User: The target is a tropinone reductase-like protein from the BOP clade.

Target sequence: MAVAGCGSREERWSLAGATALVTGGSKGIGHAIVEELAGFGARVHTCSRNAAELEECRRLWEEKNLRVTVSVCDVLVRAQREKLMETVRQTFDGKLDILVDSEYMKQENSKTLLGRSGKPVEIASAVSFLCMPAASYITGQVICIDGGRTISS

Starting binder sequence: VVIHVFNARQAREIARGRGRPSLEGLASEEERAAFVSLLRTVFEYFPNVFVIPVHPRPRRRPR

Backbone model:
């Protein structure tokens, strides 16, 4: 609400103080989402099955001074999901505000580029906005980001 | 790309199996089940999480 100065434009358009878990963040749209959330001030933890991709990302994010931690996890395996939750709990001192599940997108990126697919950062921009106080009235919605093109009729 | 936005209440209901995910007509039953399983595990640890699944555009819509 407005008590803590939530009304300022800078505060409404910020993720400072937020904690986020992004699955599938080692490449593509997931990677862009991690960078965008952290760039707006969130602390972000991300995971993927590819350890080499994650380590490369970790180094790049460190160079950019982004607050991102990583762990290797196959989210289809219950024991690994549980270990991920313990890591997130310890990293964020028990508080997780945001979950972005982009693991599904990792396998479909090439099929959605049939001419007018947006850049990864354009998807990340939408996701980050939806996480902000500025978007607090938007919930329960399905939002299609396709440059305004219709696939049929 | 399709983005769903679920507040914590809505996401919790999906994790409990009470809500119908707005993912019908998208991915395989296996992929939908994977999302629900992830969500269930997350809500066992963190009760108030804002959830944004990001998916490819649906191939078609039910009529």
């Amino acid at each position: 609400m407005a008590v803590a100065g939530c009304g300022s434009r800078e505060e409404r358009w910020s993720l400072a103080g937020a904690t986020a878990l992004v699955t599938g963040g080692s490449k593509g749209i997931g990677h862009a989402i991690v960078e965008e959330l952290a760039g707006f001030g969130a602390r972000v933890h991300t995971c993927s099955r590819n350890a080499a991709e994650l380590e490369e990302c970790r180094r790049l994010w460190e160079e950019k001074n982004l607050r991102v931690t990583v762990s290797v996890c196959d989210v289809l395996v219950r024991a690994q999901r549980e270990k991920l939750m313990e890591t997130v709990r310890q990293t964020f001192d028990g508080k997780l505000d945001i979950l972005v599940d982009s693991e599904y997108m990792k396998q479909e990126n090439s099929k959605t580029l049939l001419g007018r697919s947006g850049k990864p950062v354009e998807i990340a921009s939408a996701v980050s906005f939806l996480c902000m106080p500025a978007a607090s009235y938007i919930t329960g919605q399905v939002i299609c980001i396709d440059g305004g093109r219709t696939i049929s009729s | 790309v399709v983005i769903h936005v679920f507040n914590a209440r809505q996401a919790r209901e999906i994790a409990r199996g009470r809500g119908r995910p707005s993912l019908e007509g998208l991915a395989s039953e296996e992929e939908r089940a994977a999302f629900v399983s992830l969500l269930r595990t997350v809500f066992e640890y963190f009760p108030n999480v804002f959830v944004i699944p990001v998916h490819p555009r649906p191939r078609r819509r039910p009529r």

Reply: The structures and binding effects that follow may be plausible, but all are computed rather than measured.

User: With the starting binder as the reference, what does N7→D + F46→I + R59→H do?

Reply: Predicted affinity falls sharply. The binder's loop residue F46 nestles among target M85, V88, R89, G94 and L96, whereas isoleucine reaches only M85 and L96. Binder position 7 loses its backbone hydrogen bond to target T139, and position 59 stays off the interface. A poorly filled pocket is a likely cause, though the mutations cannot be separated.

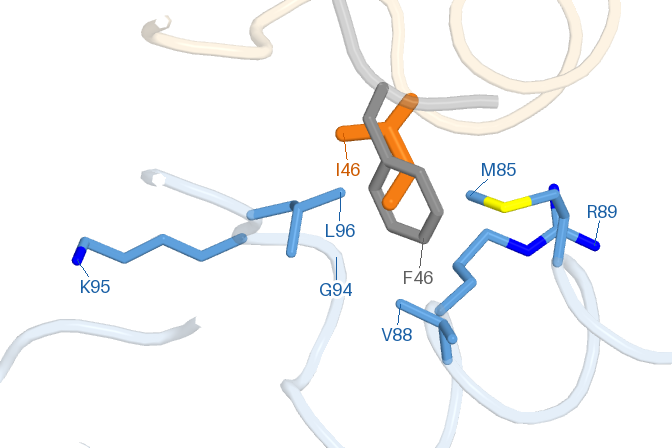
F46→I beside target M85, V88, R89 and G94 to L96, with the old side chain gray, the new one orange and target residues blue. These views use one predicted model apiece and draw its polar contacts as dashes; the text follows the consensus of the predictions, so the two can differ.

User: What about F6→I + A34→M + F35→M?

Reply: This mutant is expected to reduce affinity. In the binder's third helix, M34 reaches target L76 and Y104 better than alanine does, but M35 largely gives up phenylalanine's contact with target D101. Position 6 only grazes target T139 either way. The loss at 35 may outweigh the gain at 34.

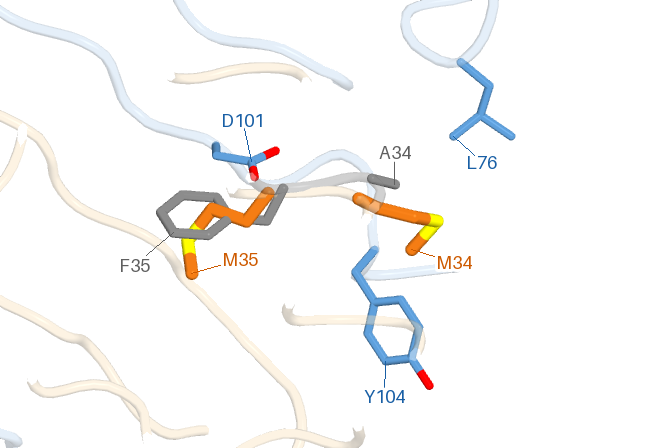
A34→M and F35→M with target L76, D101 and Y104.

User: And R61→H?

Reply: Predicted affinity is essentially unchanged. Neither residue makes lasting contact with the target from this spot in the binder's tail, so the reference stays.

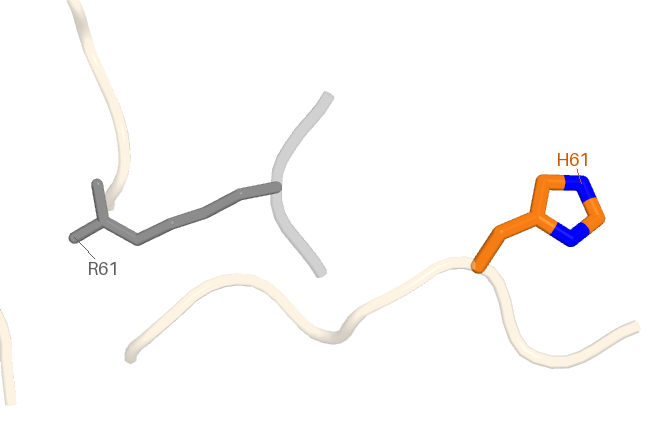
R61→H, with the old binder overlaid on the new pose and no target residue near enough to draw.

User: How does E31→V + F46→I + N48→R fare?

Reply: It gives a large predicted loss. Binder I46 keeps only target G94 and L96 from phenylalanine's pocket. V31 still meets target Y104, and position 48 remains marginal. Both mutants containing I46 fare badly, which suggests, without isolating it, that a short branched side chain cannot replace the ring.

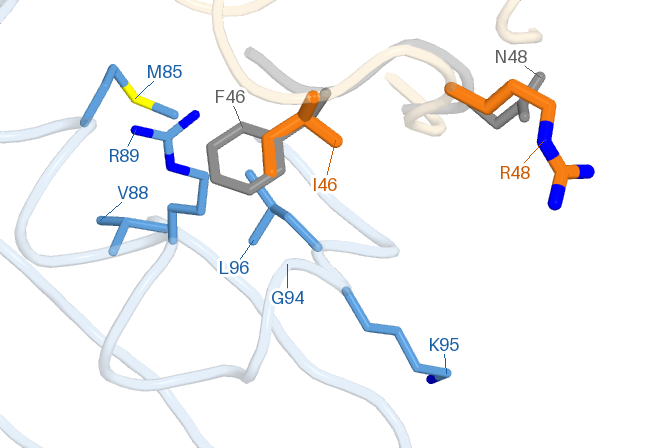
F46→I and N48→R near target M85, V88, R89 and G94 to L96.

User: What happens with P56→Y?

Reply: There is no clear change in predicted affinity. In the loop after the binder's second strand, proline touches target M105. Tyrosine extends along target M105 to E108 and hydrogen bonds to the backbone of K106 and E108. However, binder V1 loses target M105 and binder E31 loses target Y104, perhaps cancelling the benefit.

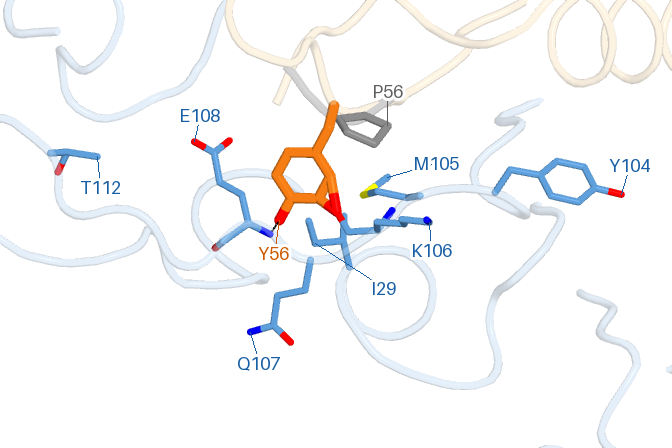
P56→Y with target Y104 to E108 and nearby I29 and T112.

User: What is the effect of N7→S + S22→M + F35→Y?

Reply: Predicted affinity drops steeply. Binder S7 keeps the backbone hydrogen bond to target T139, Y35 still rests against target D101, and position 22 is away from the interface. The damage may be indirect, since binder Q10 loses its hydrogen bonds to target T139 and G140. Which mutation is responsible is unclear.

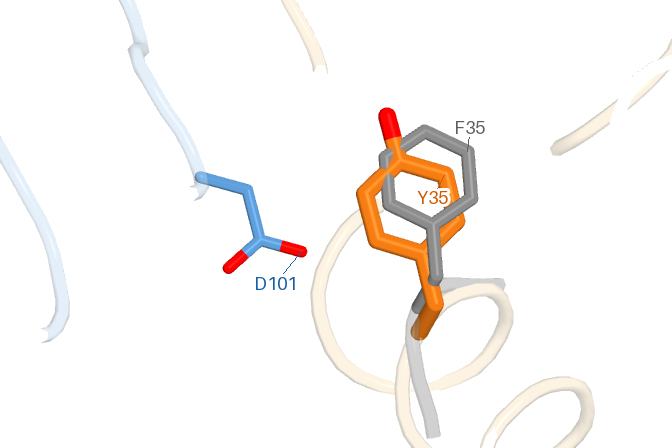
F35→Y next to target D101.

User: How about T41→V?

Reply: Predicted affinity holds about level. In the binder's third helix, threonine hydrogen bonds to target R81. Valine is similar in shape but lacks the hydroxyl, and instead lies against target R81, E82 and M85. The wider contact plausibly makes up for the missing bond.

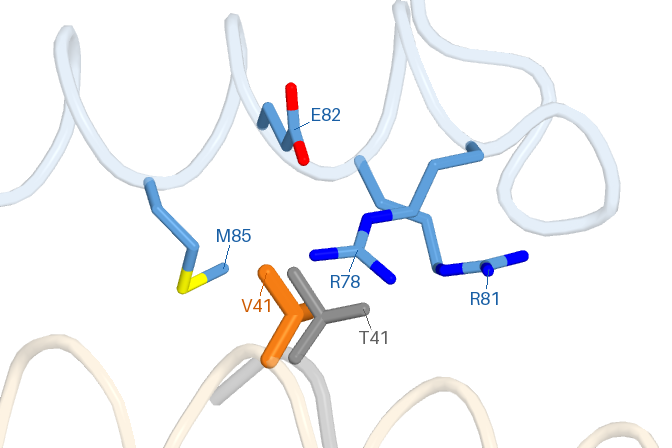
T41→V among target R78, R81, E82 and M85.

User: What does Q10→L + S37→Q + R57→K do?

Reply: The result is a predicted loss. Leucine in the binder's first helix cannot form Q10's hydrogen bonds to target T139 and G140. Binder K57 touches target C144 and T150 but lacks arginine's salt bridge to D146, while position 37 only brushes target R81. Either polar loss could contribute.

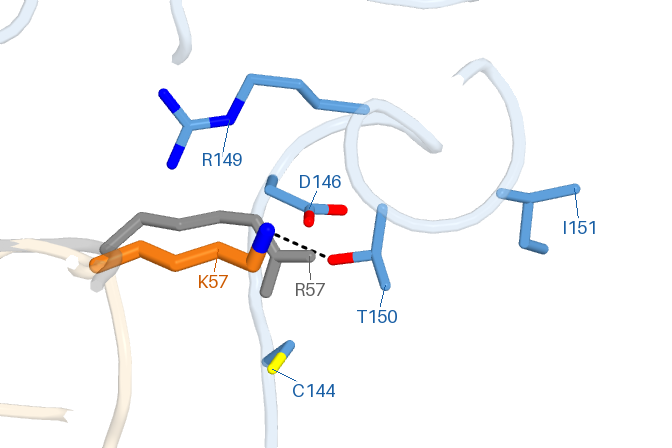
R57→K with target C144, D146, R149, T150 and I151.

User: And A34→R + V49→T + F50→Q?

Reply: Predicted affinity rises, and this mutant becomes the reference. Binder R34 reaches target L76 and Y104 and forms a salt bridge with D101. T49 retains valine's contacts with target L96, I98 and L99 while adding a hydrogen bond to the L96 backbone. Q50 preserves strand pairing with target D97 and L99 and hydrogen bonds to the L130 backbone. Each new side chain finds a polar partner, which may explain the gain, but none can be credited alone.

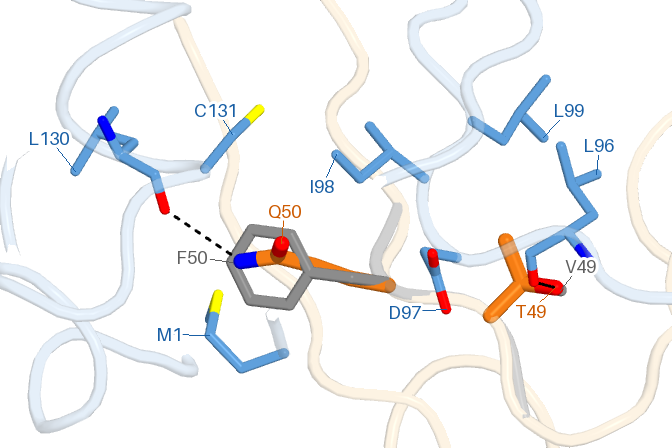
V49→T and F50→Q with target M1, L96 to L99, L130 and C131.

User: On that reference, what does F46→M do?

Reply: It is expected to reduce affinity. Methionine touches the same target residues as phenylalanine, namely M85, V88, R89, G94 and L96, although binder V42 loses target L99 and a few other contacts shift. Together with the isoleucine mutants, this suggests that the pocket prefers a broad, rigid ring over other hydrophobic shapes.

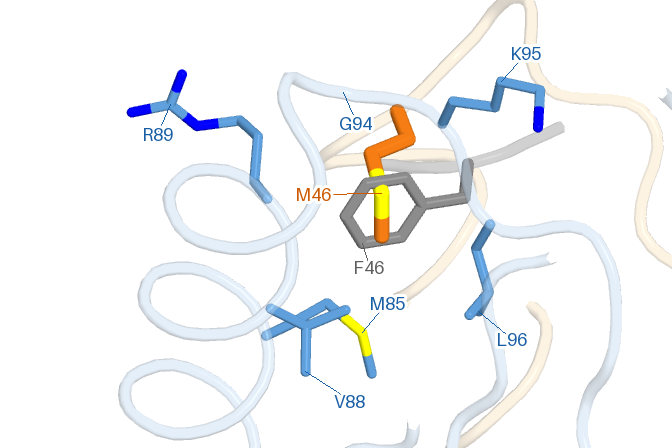
F46→M among target M85, V88, R89 and G94 to L96.

User: What about V2→L?

Reply: Predicted affinity hardly moves. In the binder's first strand, valine only skims target V142 to C144, while leucine makes fuller contact with V142 and C144. The added contact apparently matters little, so V2 stays.

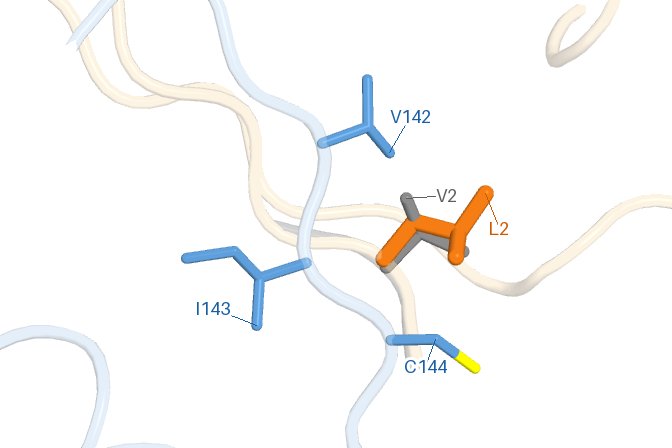
V2→L alongside target V142, I143 and C144.

User: How does V51→I fare?

Reply: A large predicted loss follows. Both residues sit in the binder's second strand against target L99, and the contacts do not explain the drop. One possibility is that there is no room for the extra carbon, so the paired strand is strained.

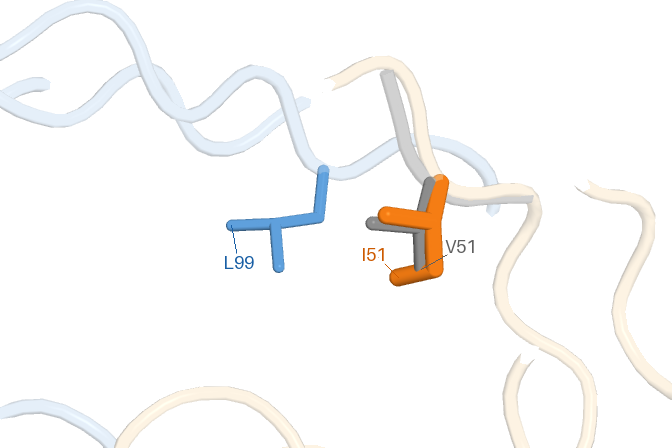
V51→I beside target L99.

User: What happens with E31→M + S37→W + P56→H?

Reply: Predicted affinity falls substantially. In the current reference, binder E31 hydrogen bonds to target Y104, whereas methionine can only touch it. H56 loses proline's contacts with target Y104 and M105, while W37 gains target L76. A loosened hold around Y104 is a plausible cause, though tyrosine's tolerance at 56 shows that proline itself is not essential.

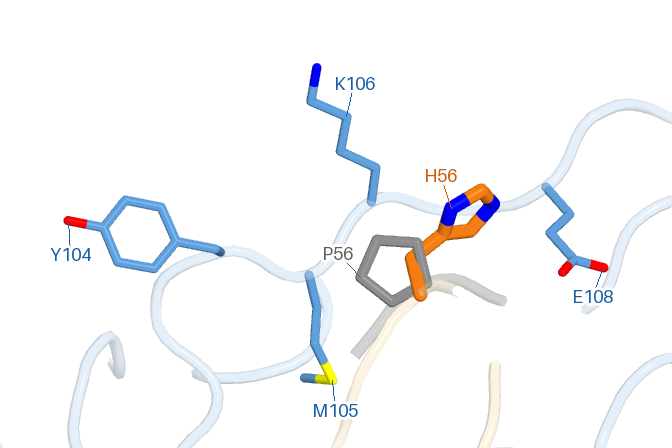
P56→H near target Y104, M105, K106 and E108.

User: And V1→K + S28→I + V42→A?

Reply: This is expected to reduce affinity greatly. Binder K1 keeps its backbone pairing with target I145 and its contact with I123, but trades M105 for I29, bringing a charge into hydrophobic surroundings. In the binder's third helix, A42 retains target M85 but loses L99. Position 28 is off the interface, so the two valine replacements are the likelier causes.

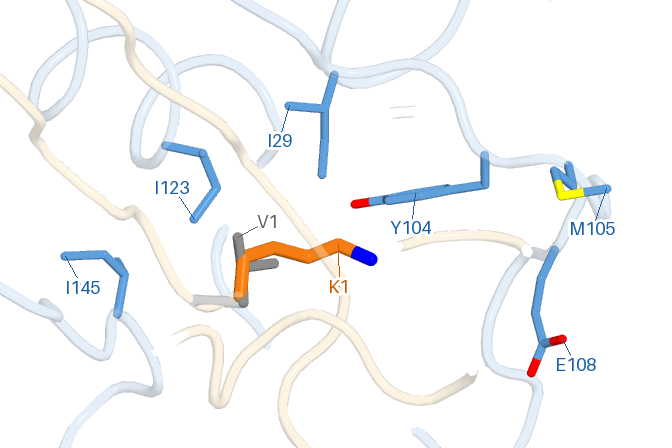
V1→K with target I29, Y104, M105, E108, I123 and I145.

User: What does R61→H do on the current reference?

Reply: Again, predicted affinity stays about the same. This tail position of the binder still has no persistent target partner, and R61 is retained.

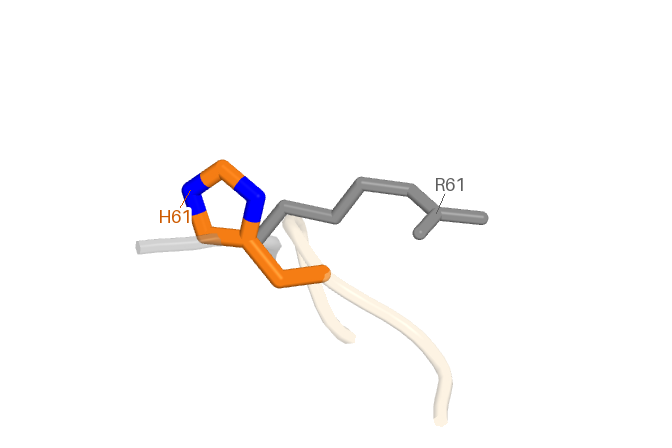
R61→H, with no target residue within drawing range.

User: What about P53→F?

Reply: It brings a predicted gain and becomes the reference. Proline in the binder's second strand scarcely reaches target D101, whereas phenylalanine rests against it. Neighboring binder I52 gains target V100, V127 and C131, although binder I3 loses V127. Proline lacks a backbone NH and suits strands poorly, so removing it may help the strand settle, apart from any benefit of the ring.

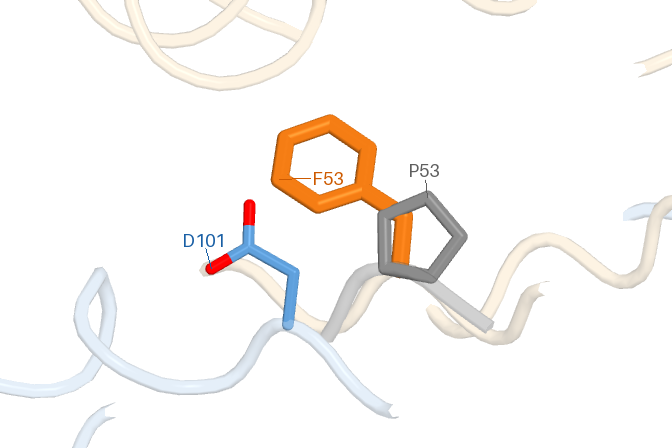
P53→F next to target D101.

User: Which design is best overall, and what does this target want from a binder?

Reply: The best carries A34→R + V49→T + F50→Q + P53→F, with higher predicted affinity than the start.

Final binder sequence: VVIHVFNARQAREIARGRGRPSLEGLASEEERARFVSLLRTVFEYFPNTQVIFVHPRPRRRPR

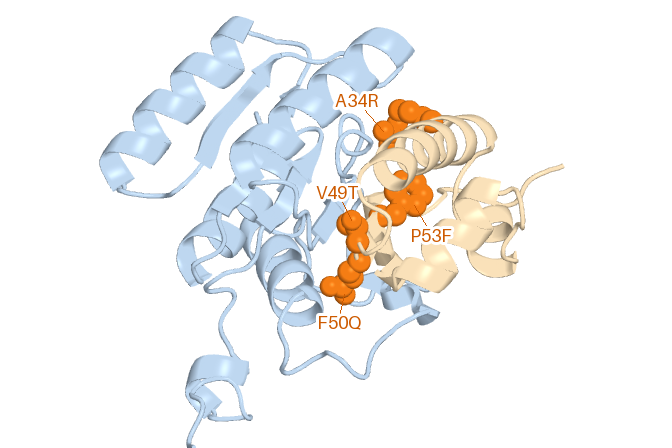
The whole final complex, with the target pale blue, the binder pale orange and side chains that differ from the start as orange spheres.

The predictions favor two binder strands pairing with the target's backbone: V1, I3 and V5 along target G140 to I145, and Q50, I52 and V54 along target D97 to D101. These strands appear to want mostly hydrophobic side chains, specifically valine at 51 and phenylalanine over proline at 53.

Beside them, the models favor aromatic F46 in the pocket formed by target M85, V88, R89, G94 and L96, with V42 against M85 and L99. Polar binder residues seem useful where they have partners: Q10 with target T139 and G140, R34 with D101, and T49 and Q50 with backbone atoms, though the last three are only assessed together.

The clearest things to avoid are methionine at binder position 46 and isoleucine at 51. Isoleucine at 46, lysine at 1, alanine at 42 and leucine at 10 are also suspect, but appear only in combinations. Positions 2, 41, 56 and 61 each tolerate a substitution without a predicted gain, so extra contact alone is not enough.